# Side-chain swaps in a minibinder for a bacterial DUF4276 family protein

A binder that lies across exposed strands and loops has a mixed surface to satisfy. Aromatic and aliphatic side chains offer nonpolar contact, but they sit among charges and backbone groups that need new partners once water is displaced. Such is the site on this bacterial DUF4276 family protein, approached here with a 72-residue minibinder. All structures and binding outcomes below are computer predictions, not measurements.

Target sequence: MTKKSFQELYTGFIFGEGKRDKNFLTALIDLEKFKYHTSKWTFNYSNSSGGSAETILEKCHKESSPYAYDLILCFIDLDKLKEDFPKTWGTKKIEFEKKYENIQIIWQIDNAEDEYKKVLGEIGGKHRLNQEAKKQVDKFINSDFWKRILTPIKNKEKNLDERKKG

Starting binder: DDELYRRLDVLNRLFRSREVSRIIIRIAGSRNRRRRRRILAELEDVLMSNVGRGHRRMVRRIFREMRAILSR

A model of the two together, with the target as the first chain:
Amino acid sequence: MTKKSFQELYTGFIFGEGKRDKNFLTALIDLEKFKYHTSKWTFNYSNSSGGSAETILEKCHKESSPYAYDLILCFIDLDKLKEDFPKTWGTKKIEFEKKYENIQIIWQIDNAEDEYKKVLGEIGGKHRLNQEAKKQVDKFINSDFWKRILTPIKNKEKNLDERKKG
Amino acid sequence: DDELYRRLDVLNRLFRSREVSRIIIRIAGSRNRRRRRRILAELEDVLMSNVGRGHRRMVRRIFREMRAILSR
């Protein structure tokens, strides 16, 4: 029985709050892709244009569910969850993870800017920090933030590769 | 050819449409580059008519890549 003559591309959907997050994530993932000289993935990127943690998840689910993606990543600021549920955010976090178990939620601790500061340090205000994060995405390759993103990608890749072997 | 089929396979798996699958079979069955381009344009029109807003850019990117492959 003849196998396919080409390496299959795995499909990923990446969803976040806004355009700035999408642009940074696109740059970071594309850089990692070229660094290893092999691409096994194609990603679609979208965003909610703001909203609560629940709204972001609802829109991520709504936009992704008609399609057969191999992996769905949704980026949510933890401080947004804390703001919505000041006394119960820990329980809500687990509740959302269970409710949307087909979505790998990437919690930004406590927001995207905090994740950027952990790598770049204090760089002026929010606007300057976002500009520098986009310009210096290569500095994030060894960060804890990138590891949280990369882990579900590599795990799914491994599982899909093993399924092909049979 | 492998790069073209990789992308057609993505579209086939992602969209799970019999109409898309049938058009992809017609592309694979054609040995003429000009005919392949015409059928590819038909496929793009079908997908763009049915795709959600959050997926239009991805579809356009994939077809741009496939057209570039056919131009080599």
């Amino acid at each position: 029985m003849t196998k396919k003559s080409f390496q299959e591309l795995y499909t990923g959907f990446i969803f976040g709050e806004g355009k700035r997050d999408k642009n940074f994530l696109t740059a970071l993932i594309d850089l990692e892709k070229f660094k290893y000289h092999t691409s096994k993935w194609t990603f679609n990127y979208s965003n909610s244009s703001g909203g609560s943690a629940e709204t972001i998840l609802e829109k991520c689910h709504k936009e992704s569910s008609p399609y057969a993606y191999d992996l769905i990543l949704c980026f949510i600021d933890l401080d947004k969850l804390k703001e919505d549920f000041p006394k119960t955010w820990g329980t809500k976090k687990i509740e959302f993870e269970k409710k949307y178990e087909n979505i790998q939620i990437i919690w930004q601790i406590d927001n995207a800017e905090d994740e950027y500061k952990k790598v770049l340090g204090e760089i002026g205000g929010k606007h300057r920090l976002n500009q520098e994060a986009k310009k210096q995405v290569d500095k994030f390759i060894n960060s804890d933030f990138w590891k949280r993103i990369l882990t579900p990608i590599k795990n799914k890749e491994k599982n899909l590769d093993e399924r092909k072997k049979g | 050819d492998d790069e073209l089929y990789r992308r057609l396979d993505v579209l086939n798996r992602l969209f799970r449409s019999r109409e898309v699958s049938r058009i992809i079979i017609r592309i694979a069955g054609s040995r003429n580059r000009r005919r392949r381009r015409r059928i590819l344009a038909e496929l793009e029109d079908v997908l763009m008519s049915n795709v959600g807003r959050g997926h239009r850019r991805m579809v356009r990117r994939i077809f741009r890549e496939m057209r570039a492959i056919l131009s080599r």

The binder's first helix runs past target F6, L9 and T11 to the target loop spanning Y67 to D70. A binder loop and the fourth helix meet the target strand carrying T42, F43 and N44. Each round is compared with the baseline, the best design so far. Residues belong to the binder unless marked as the target's.

## Round 1: R13I

R13I is strongly disfavored by the calculation. In the first helix, R13 forms a salt bridge with target D70 and a hydrogen bond to the backbone of target L9. Isoleucine can make neither, and the variant finds no reliable placement. These polar links appear to outweigh any repulsion between the arginine and nearby target K4.

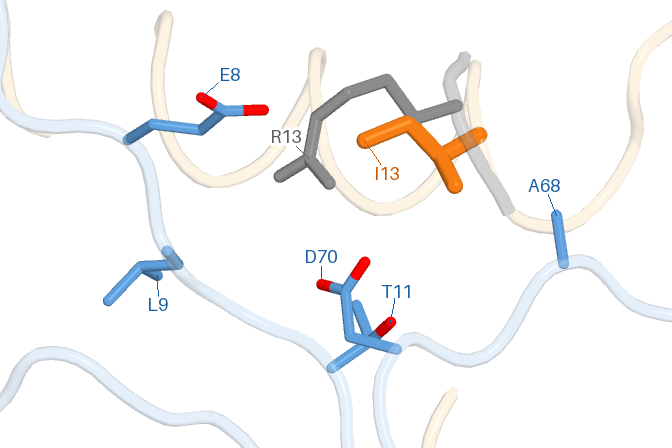
R13I laid onto the baseline pose near target L9 and D70, with the old side chain gray, the new one orange and target residues blue. Each close-up shows one of several predicted models, with close polar atoms joined by dashes; the text follows the consensus of the predictions, so the two can differ.

## Round 2: D2E + R61L

D2E + R61L ranks far lower, with no dependable docking. D2 rests against target F6, while R61, in the fourth helix, hydrogen-bonds to target T42 and the backbone of target F43. Glutamate keeps the charge at position 2, but leucine cannot donate those bonds, making it the likelier, though unproven, cause.

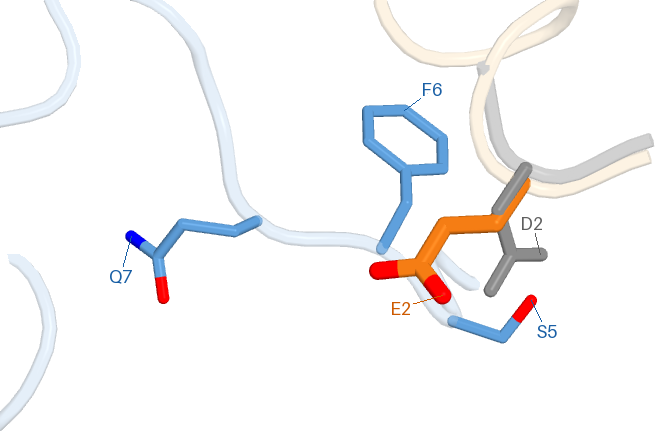
D2E beside target S5, F6 and Q7.

## Round 3: D9Q + L14I + G54E

This trio is predicted to impair binding severely. D9 pairs with target K4; L14 nestles among target T11, Y67 and Y69; and G54 bonds through its backbone to target N44. The swaps remove a charge, move a branch toward the backbone and constrain a loop. No credible complex remains to distinguish their effects.

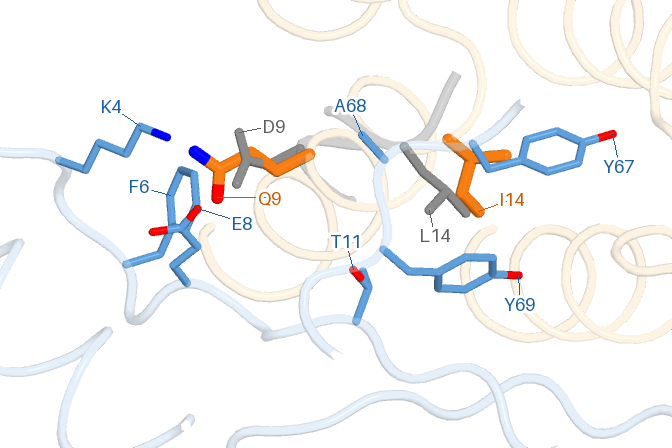
L14I and D9Q laid onto the baseline pose near target K4, T11, Y67 and Y69.

## Round 4: D2M + R6F

D2M + R6F ranks much worse, and the binder's position becomes uncertain. Both original residues touch target F6, so nonpolar replacements might seem suitable. However, R6 also hydrogen-bonds to the backbone of target Q7 and S39, which a phenyl ring cannot do.

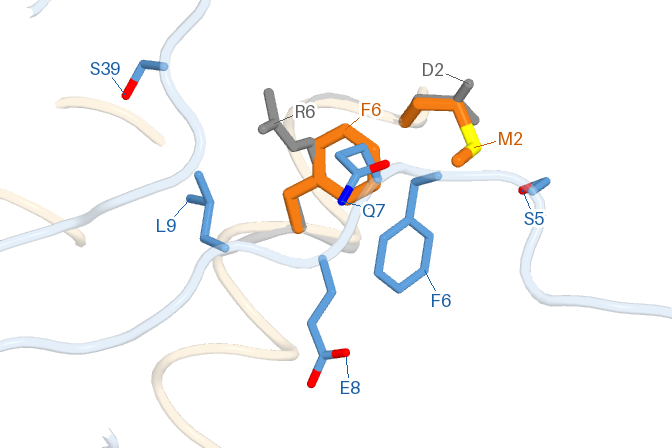
R6F and D2M laid onto the baseline pose near target F6, Q7, L9 and S39.

## Round 5: R6Y

Alone, R6Y is heavily disfavored and yields no trustworthy pose. Arginine both lies along target F6 and L9 and reaches backbone acceptors. Tyrosine has a hydroxyl donor, but its rigid ring probably cannot serve both purposes.

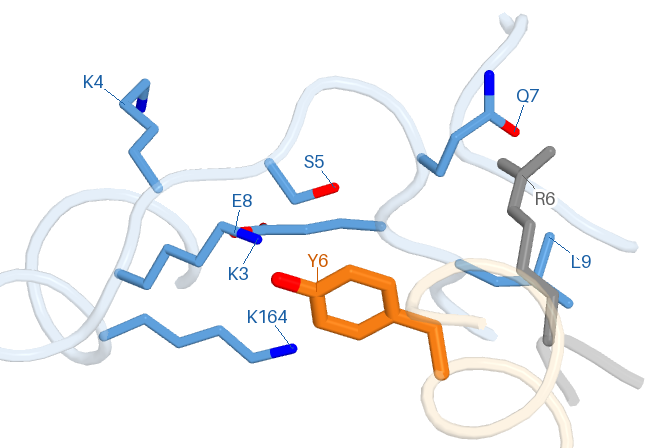
R6Y near target Q7, E8 and L9.

## Round 6: D2R + R13Q + L14F

The calculation places D2R + R13Q + L14F far below the baseline, without a settled binding mode. The charge beside target F6 is reversed, the salt bridge to target D70 becomes impossible, and a ring must fit where leucine meets target Y67 and Y69. The second loss echoes round 1, although any of the three could contribute.

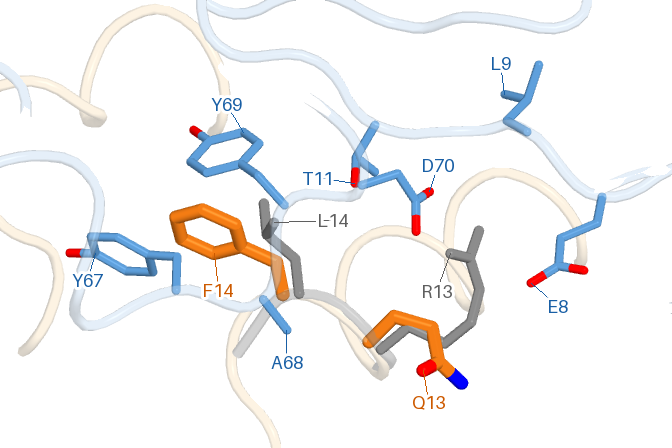
R13Q and L14F laid onto the baseline pose near target T11, Y67, Y69 and D70.

## Round 7: I25D

I25D is predicted to improve binding and becomes the baseline. Neither residue at this second-helix position makes persistent contact with the target. Elsewhere, R53 gains a hydrogen bond to the backbone of target N47. A shift in the binder's own structure is possible, but the contacts do not explain how the swap helps.

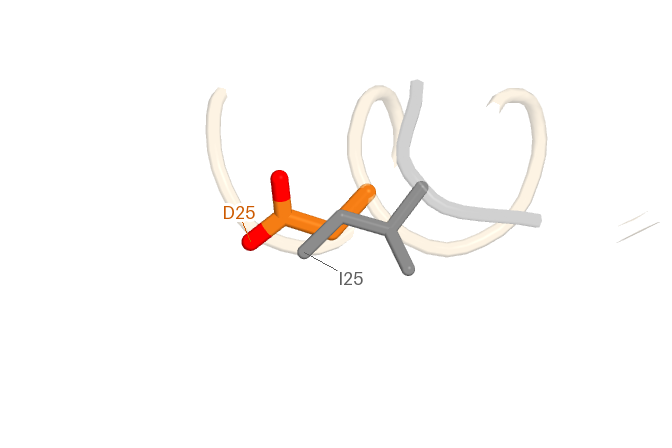
I25D, with no target residue close enough to draw.

## Round 8: L14I + H55W

L14I + H55W ranks far worse and cannot be placed with confidence. In the binder loop, H55 touches target F13, Y67 and Y69 while hydrogen-bonding to target N44 and Y69. Tryptophan is larger and lacks histidine's acceptor nitrogen. It may fit poorly, and isoleucine may disturb the same pair of tyrosines.

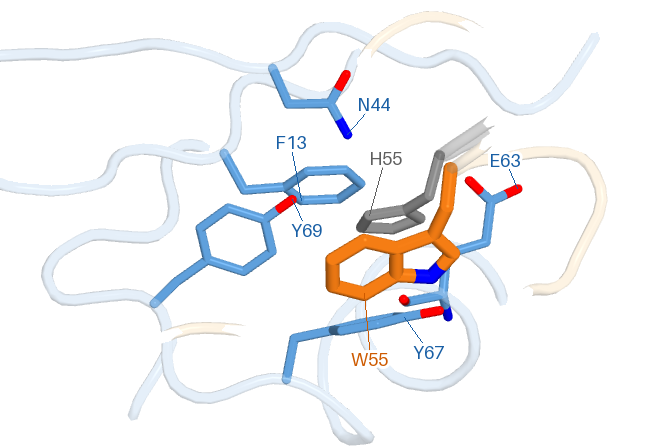
H55W laid onto the baseline pose among target F13, N44, Y67 and Y69.

## Round 9: R16W + N50L

A large loss of binding is predicted for R16W + N50L. The loop residue R16 lies against target A68 and bonds to the backbone of target S65, whereas N50, in the third helix, only grazes target Y67. Both swaps put hydrophobic groups at the rim, where solvation may matter, but no reliable complex emerges to test that idea.

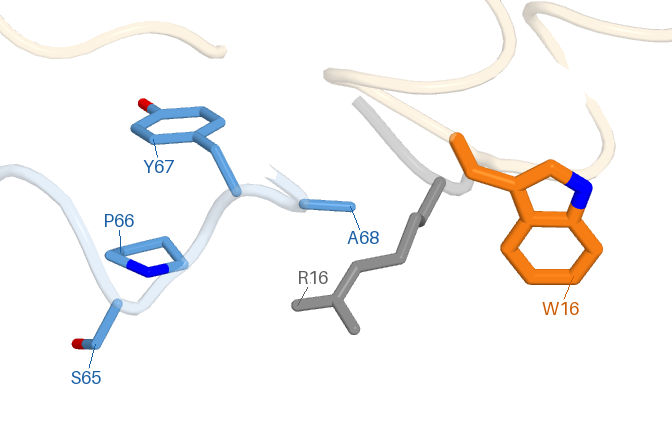
R16W beside target S65, P66, Y67 and A68.

## Round 10: L14Y + H55G

L14Y + H55G is sharply disfavored, leaving the docking unresolved. Glycine removes the imidazole that bonds to target N44 and Y69, while tyrosine adds bulk beside target T11 and Y67. Although both positions face the same target tyrosines, enlarging one evidently does not compensate for shrinking the other.

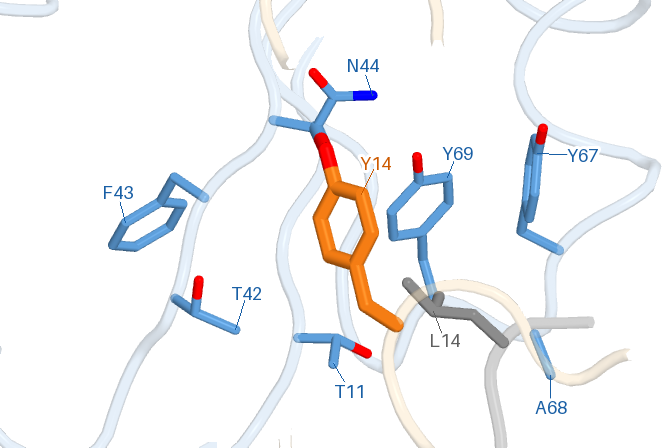
L14Y near target T11, N44, Y67 and Y69.

## Round 11: D2E + M58F

D2E + M58F ranks higher, and both swaps join I25D in the baseline. E2 keeps the contact with target F6. In the fourth helix, M58 touches only target N44, whereas F58 also reaches target F43, though R16 loses its bond to target S65. A flat ring covering more of the strand plausibly explains the gain, but its effect is not isolated. Tolerance of E2 here strengthens the suspicion of R61L in round 2.

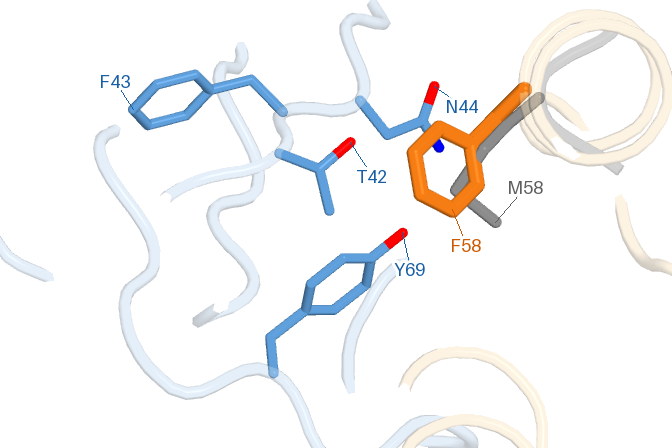
M58F beside target T42, F43, N44 and Y69.

## Round 12: R6L + V10F + H55M

This combination ranks much lower, with no convincing pose. Leucine cannot keep R6's bond to the backbone of target Q7, and methionine is a poor substitute for H55's polar ring. V10 already fills the space by target L9, T11 and T42, so phenylalanine may crowd it.

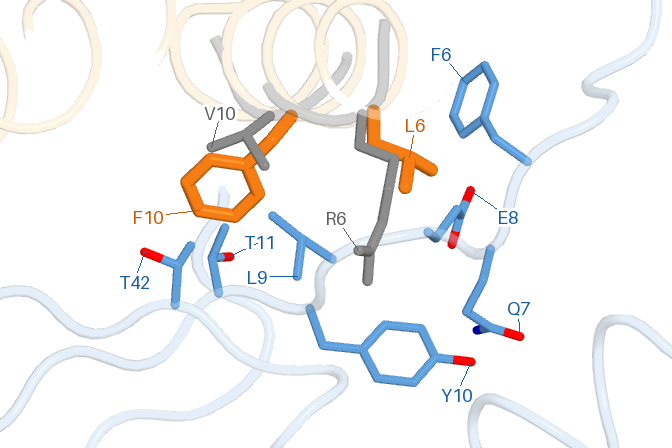
V10F and R6L laid onto the baseline pose near target Q7, L9, T11 and T42.

## Round 13: R6K + F58M

R6K + F58M is predicted to impair binding greatly. The binder docks differently: K6 has no lasting target contact, and M58 leaves target F43 and N44 for target T11, Y67 and Y69. Methionine supported the original pose in earlier designs, which suggests that lysine is responsible and that positive charge at position 6 is insufficient.

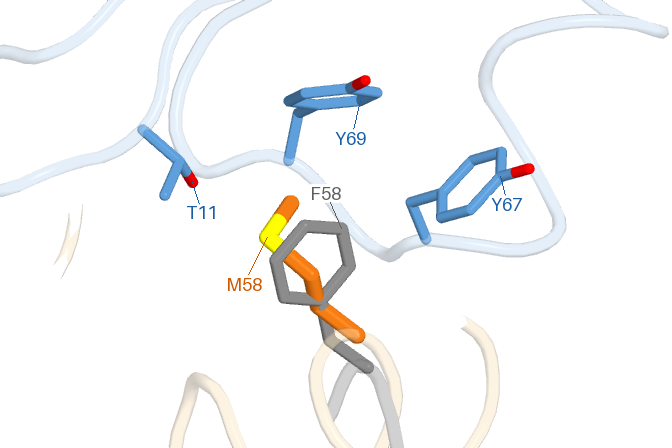
F58M near target T11, Y67 and Y69, with the old binder laid onto the new pose.

## Round 14: F15L + F58Q

The calculation strongly disfavors F15L + F58Q and gives no secure placement. F15, at the end of the first helix, lies against target Y67, and F58 covers target F43 and N44. Replacing both rings with smaller, flexible groups probably weakens two separate patches, in unknown proportions.

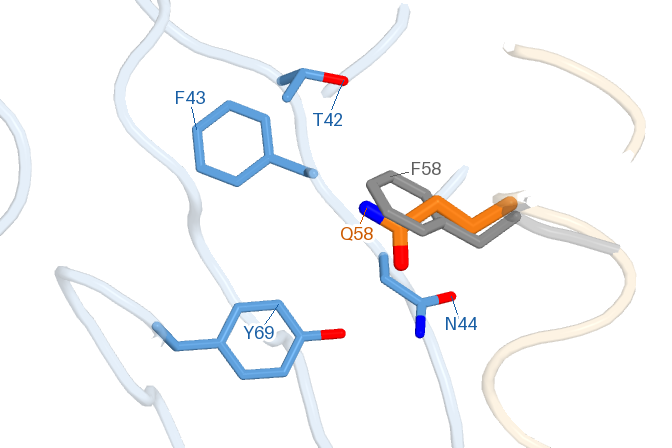
F58Q laid onto the baseline pose near target T42, F43 and N44.

## Round 15: N12Y + F58Y

N12Y + F58Y ranks about level with the baseline, which stays. Y12 turns a glancing contact with target M1 into a fuller one. Y58 keeps the contacts with target F43 and N44 and adds a hydrogen bond to target T42. Either ring seems acceptable there, but the extra interactions bring no net gain, perhaps because they replace bonds to water.

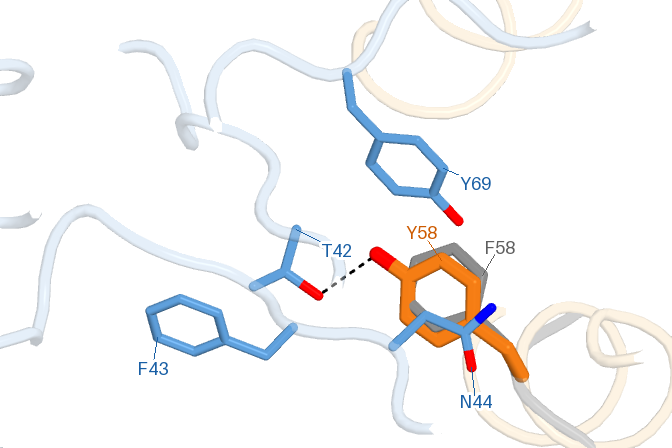
F58Y beside target T42, F43, N44 and Y69.

## Round 16: D9Y + R13Y + R16M

D9Y + R13Y + R16M ranks worse. Y9 spreads over target M1, K4 and F6 but gives up the salt bridge to that lysine. Y13 touches target A68 and hydrogen-bonds to target D70, losing the ionic pairing and the bond to target L9. M16 disengages from the target. The remaining bond to target D70 may be why this loss is milder than that of R13I.

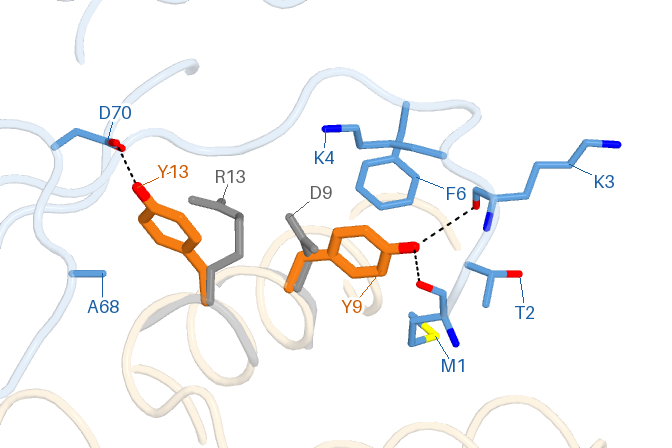
D9Y and R13Y near target M1, K4, F6, A68 and D70.

## Round 17: R6Q + N50A + G54S

R6Q + N50A + G54S is favored by the calculation, and all three swaps are carried forward. Q6 keeps the contacts with target F6 and L9 and the backbone bond to target Q7, suggesting that a slender, well-placed donor matters more than charge. S54 retains the backbone bond to target N44 and adds a hydrogen bond to target E63. A50 gives up a marginal contact with target Y67.

Elsewhere, Y5 gains contact with target K4. The salt bridges from D9 to target K4 and from R53 to target E63 disappear, as does H55's contact with target F13. The serine's new bond may help, but no single swap can be credited.

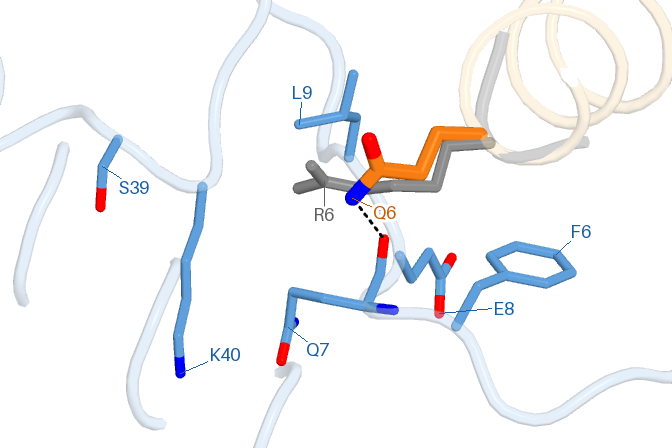
R6Q near target F6, Q7, L9 and S39.

## Round 18: A28V

A28V leaves predicted binding essentially unchanged and is not kept. From the second helix, valine brushes target M1 and T2, which alanine does not steadily reach. Meanwhile Y5 loses contact with target K4, and L14 no longer rests against target A68. As in round 15, added contact at the target's N-terminus comes without net benefit.

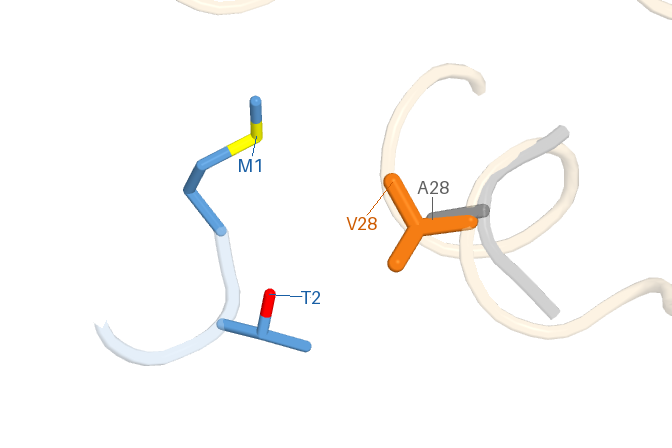
A28V beside target M1 and T2.

## Round 19: E2D + R7Y + L14V

E2D + R7Y + L14V ranks far lower. D2 still touches target F6 but lacks E2's bond to the backbone of target Q7. Y7 meets target L9, where arginine had no regular contact. V14 keeps the backbone bond to target A68 but no longer nestles against that residue, and G52 loses its bond to target Y67. Shorter side chains may loosen both ends of the first helix, though these modest changes do not fully explain so large a drop.

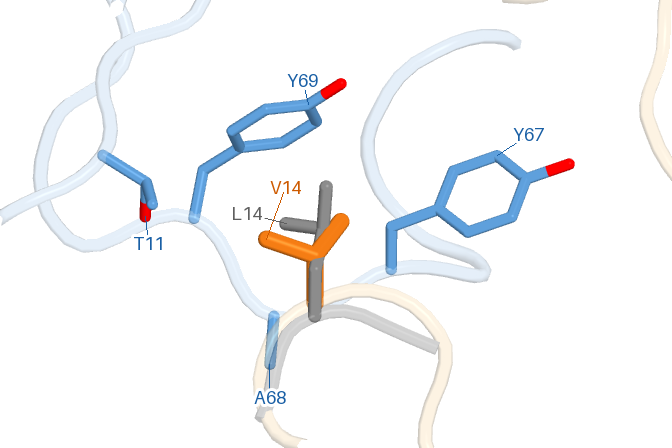
L14V among target T11, Y67, A68 and Y69.

## The resulting design and what the site asks for

The best design is that of round 17, carrying D2E + R6Q + I25D + N50A + G54S + M58F. It ranks far above the starting binder, and its interface is predicted with confidence.

Final binder: DEELYQRLDVLNRLFRSREVSRIIDRIAGSRNRRRRRRILAELEDVLMSAVGRSHRRFVRRIFREMRAILSR

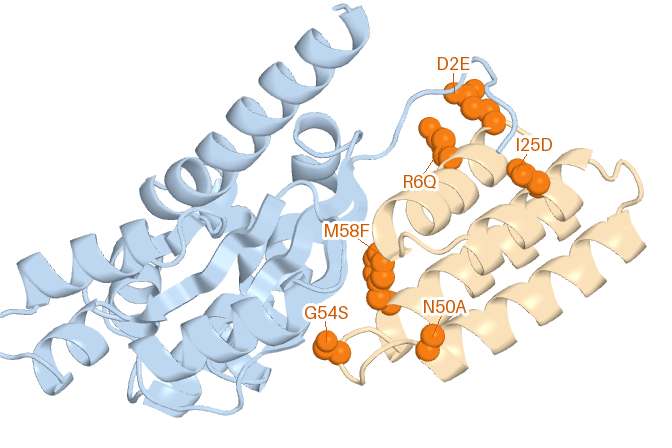
The whole final complex, with the target pale blue, the binder pale orange and side chains that differ from the start as orange spheres.

Along the first helix, the predictions favor side chains that combine surface contact with hydrogen bonding. Position 13 suits arginine, which bonds to the backbone of target L9 and, in this design, pairs with target E8 and D70. Position 6 suits glutamine or arginine, lying along target F6 and L9 and bonding to the backbone of target Q7. Glutamate at position 2 reaches that backbone too.

Around target T11, Y67 and Y69, the favored arrangement keeps V10, L14, F15 and H55. Every variant altering one of these ranks far lower, although each also carries other swaps. Along the target strand from T42 to N44, the predictions favor an aromatic ring at position 58 and the hydrogen-bonding R61, with a small serine at position 54 reaching target E63. Aspartate at position 25 is also favored, for reasons that remain unclear.

The calculation argues against replacing the polar anchors at positions 6, 13, 55 and 61 with hydrophobic or bulky aromatic groups, and against reshaping L14. It offers no evident reward for extra contact with the target's N-terminus.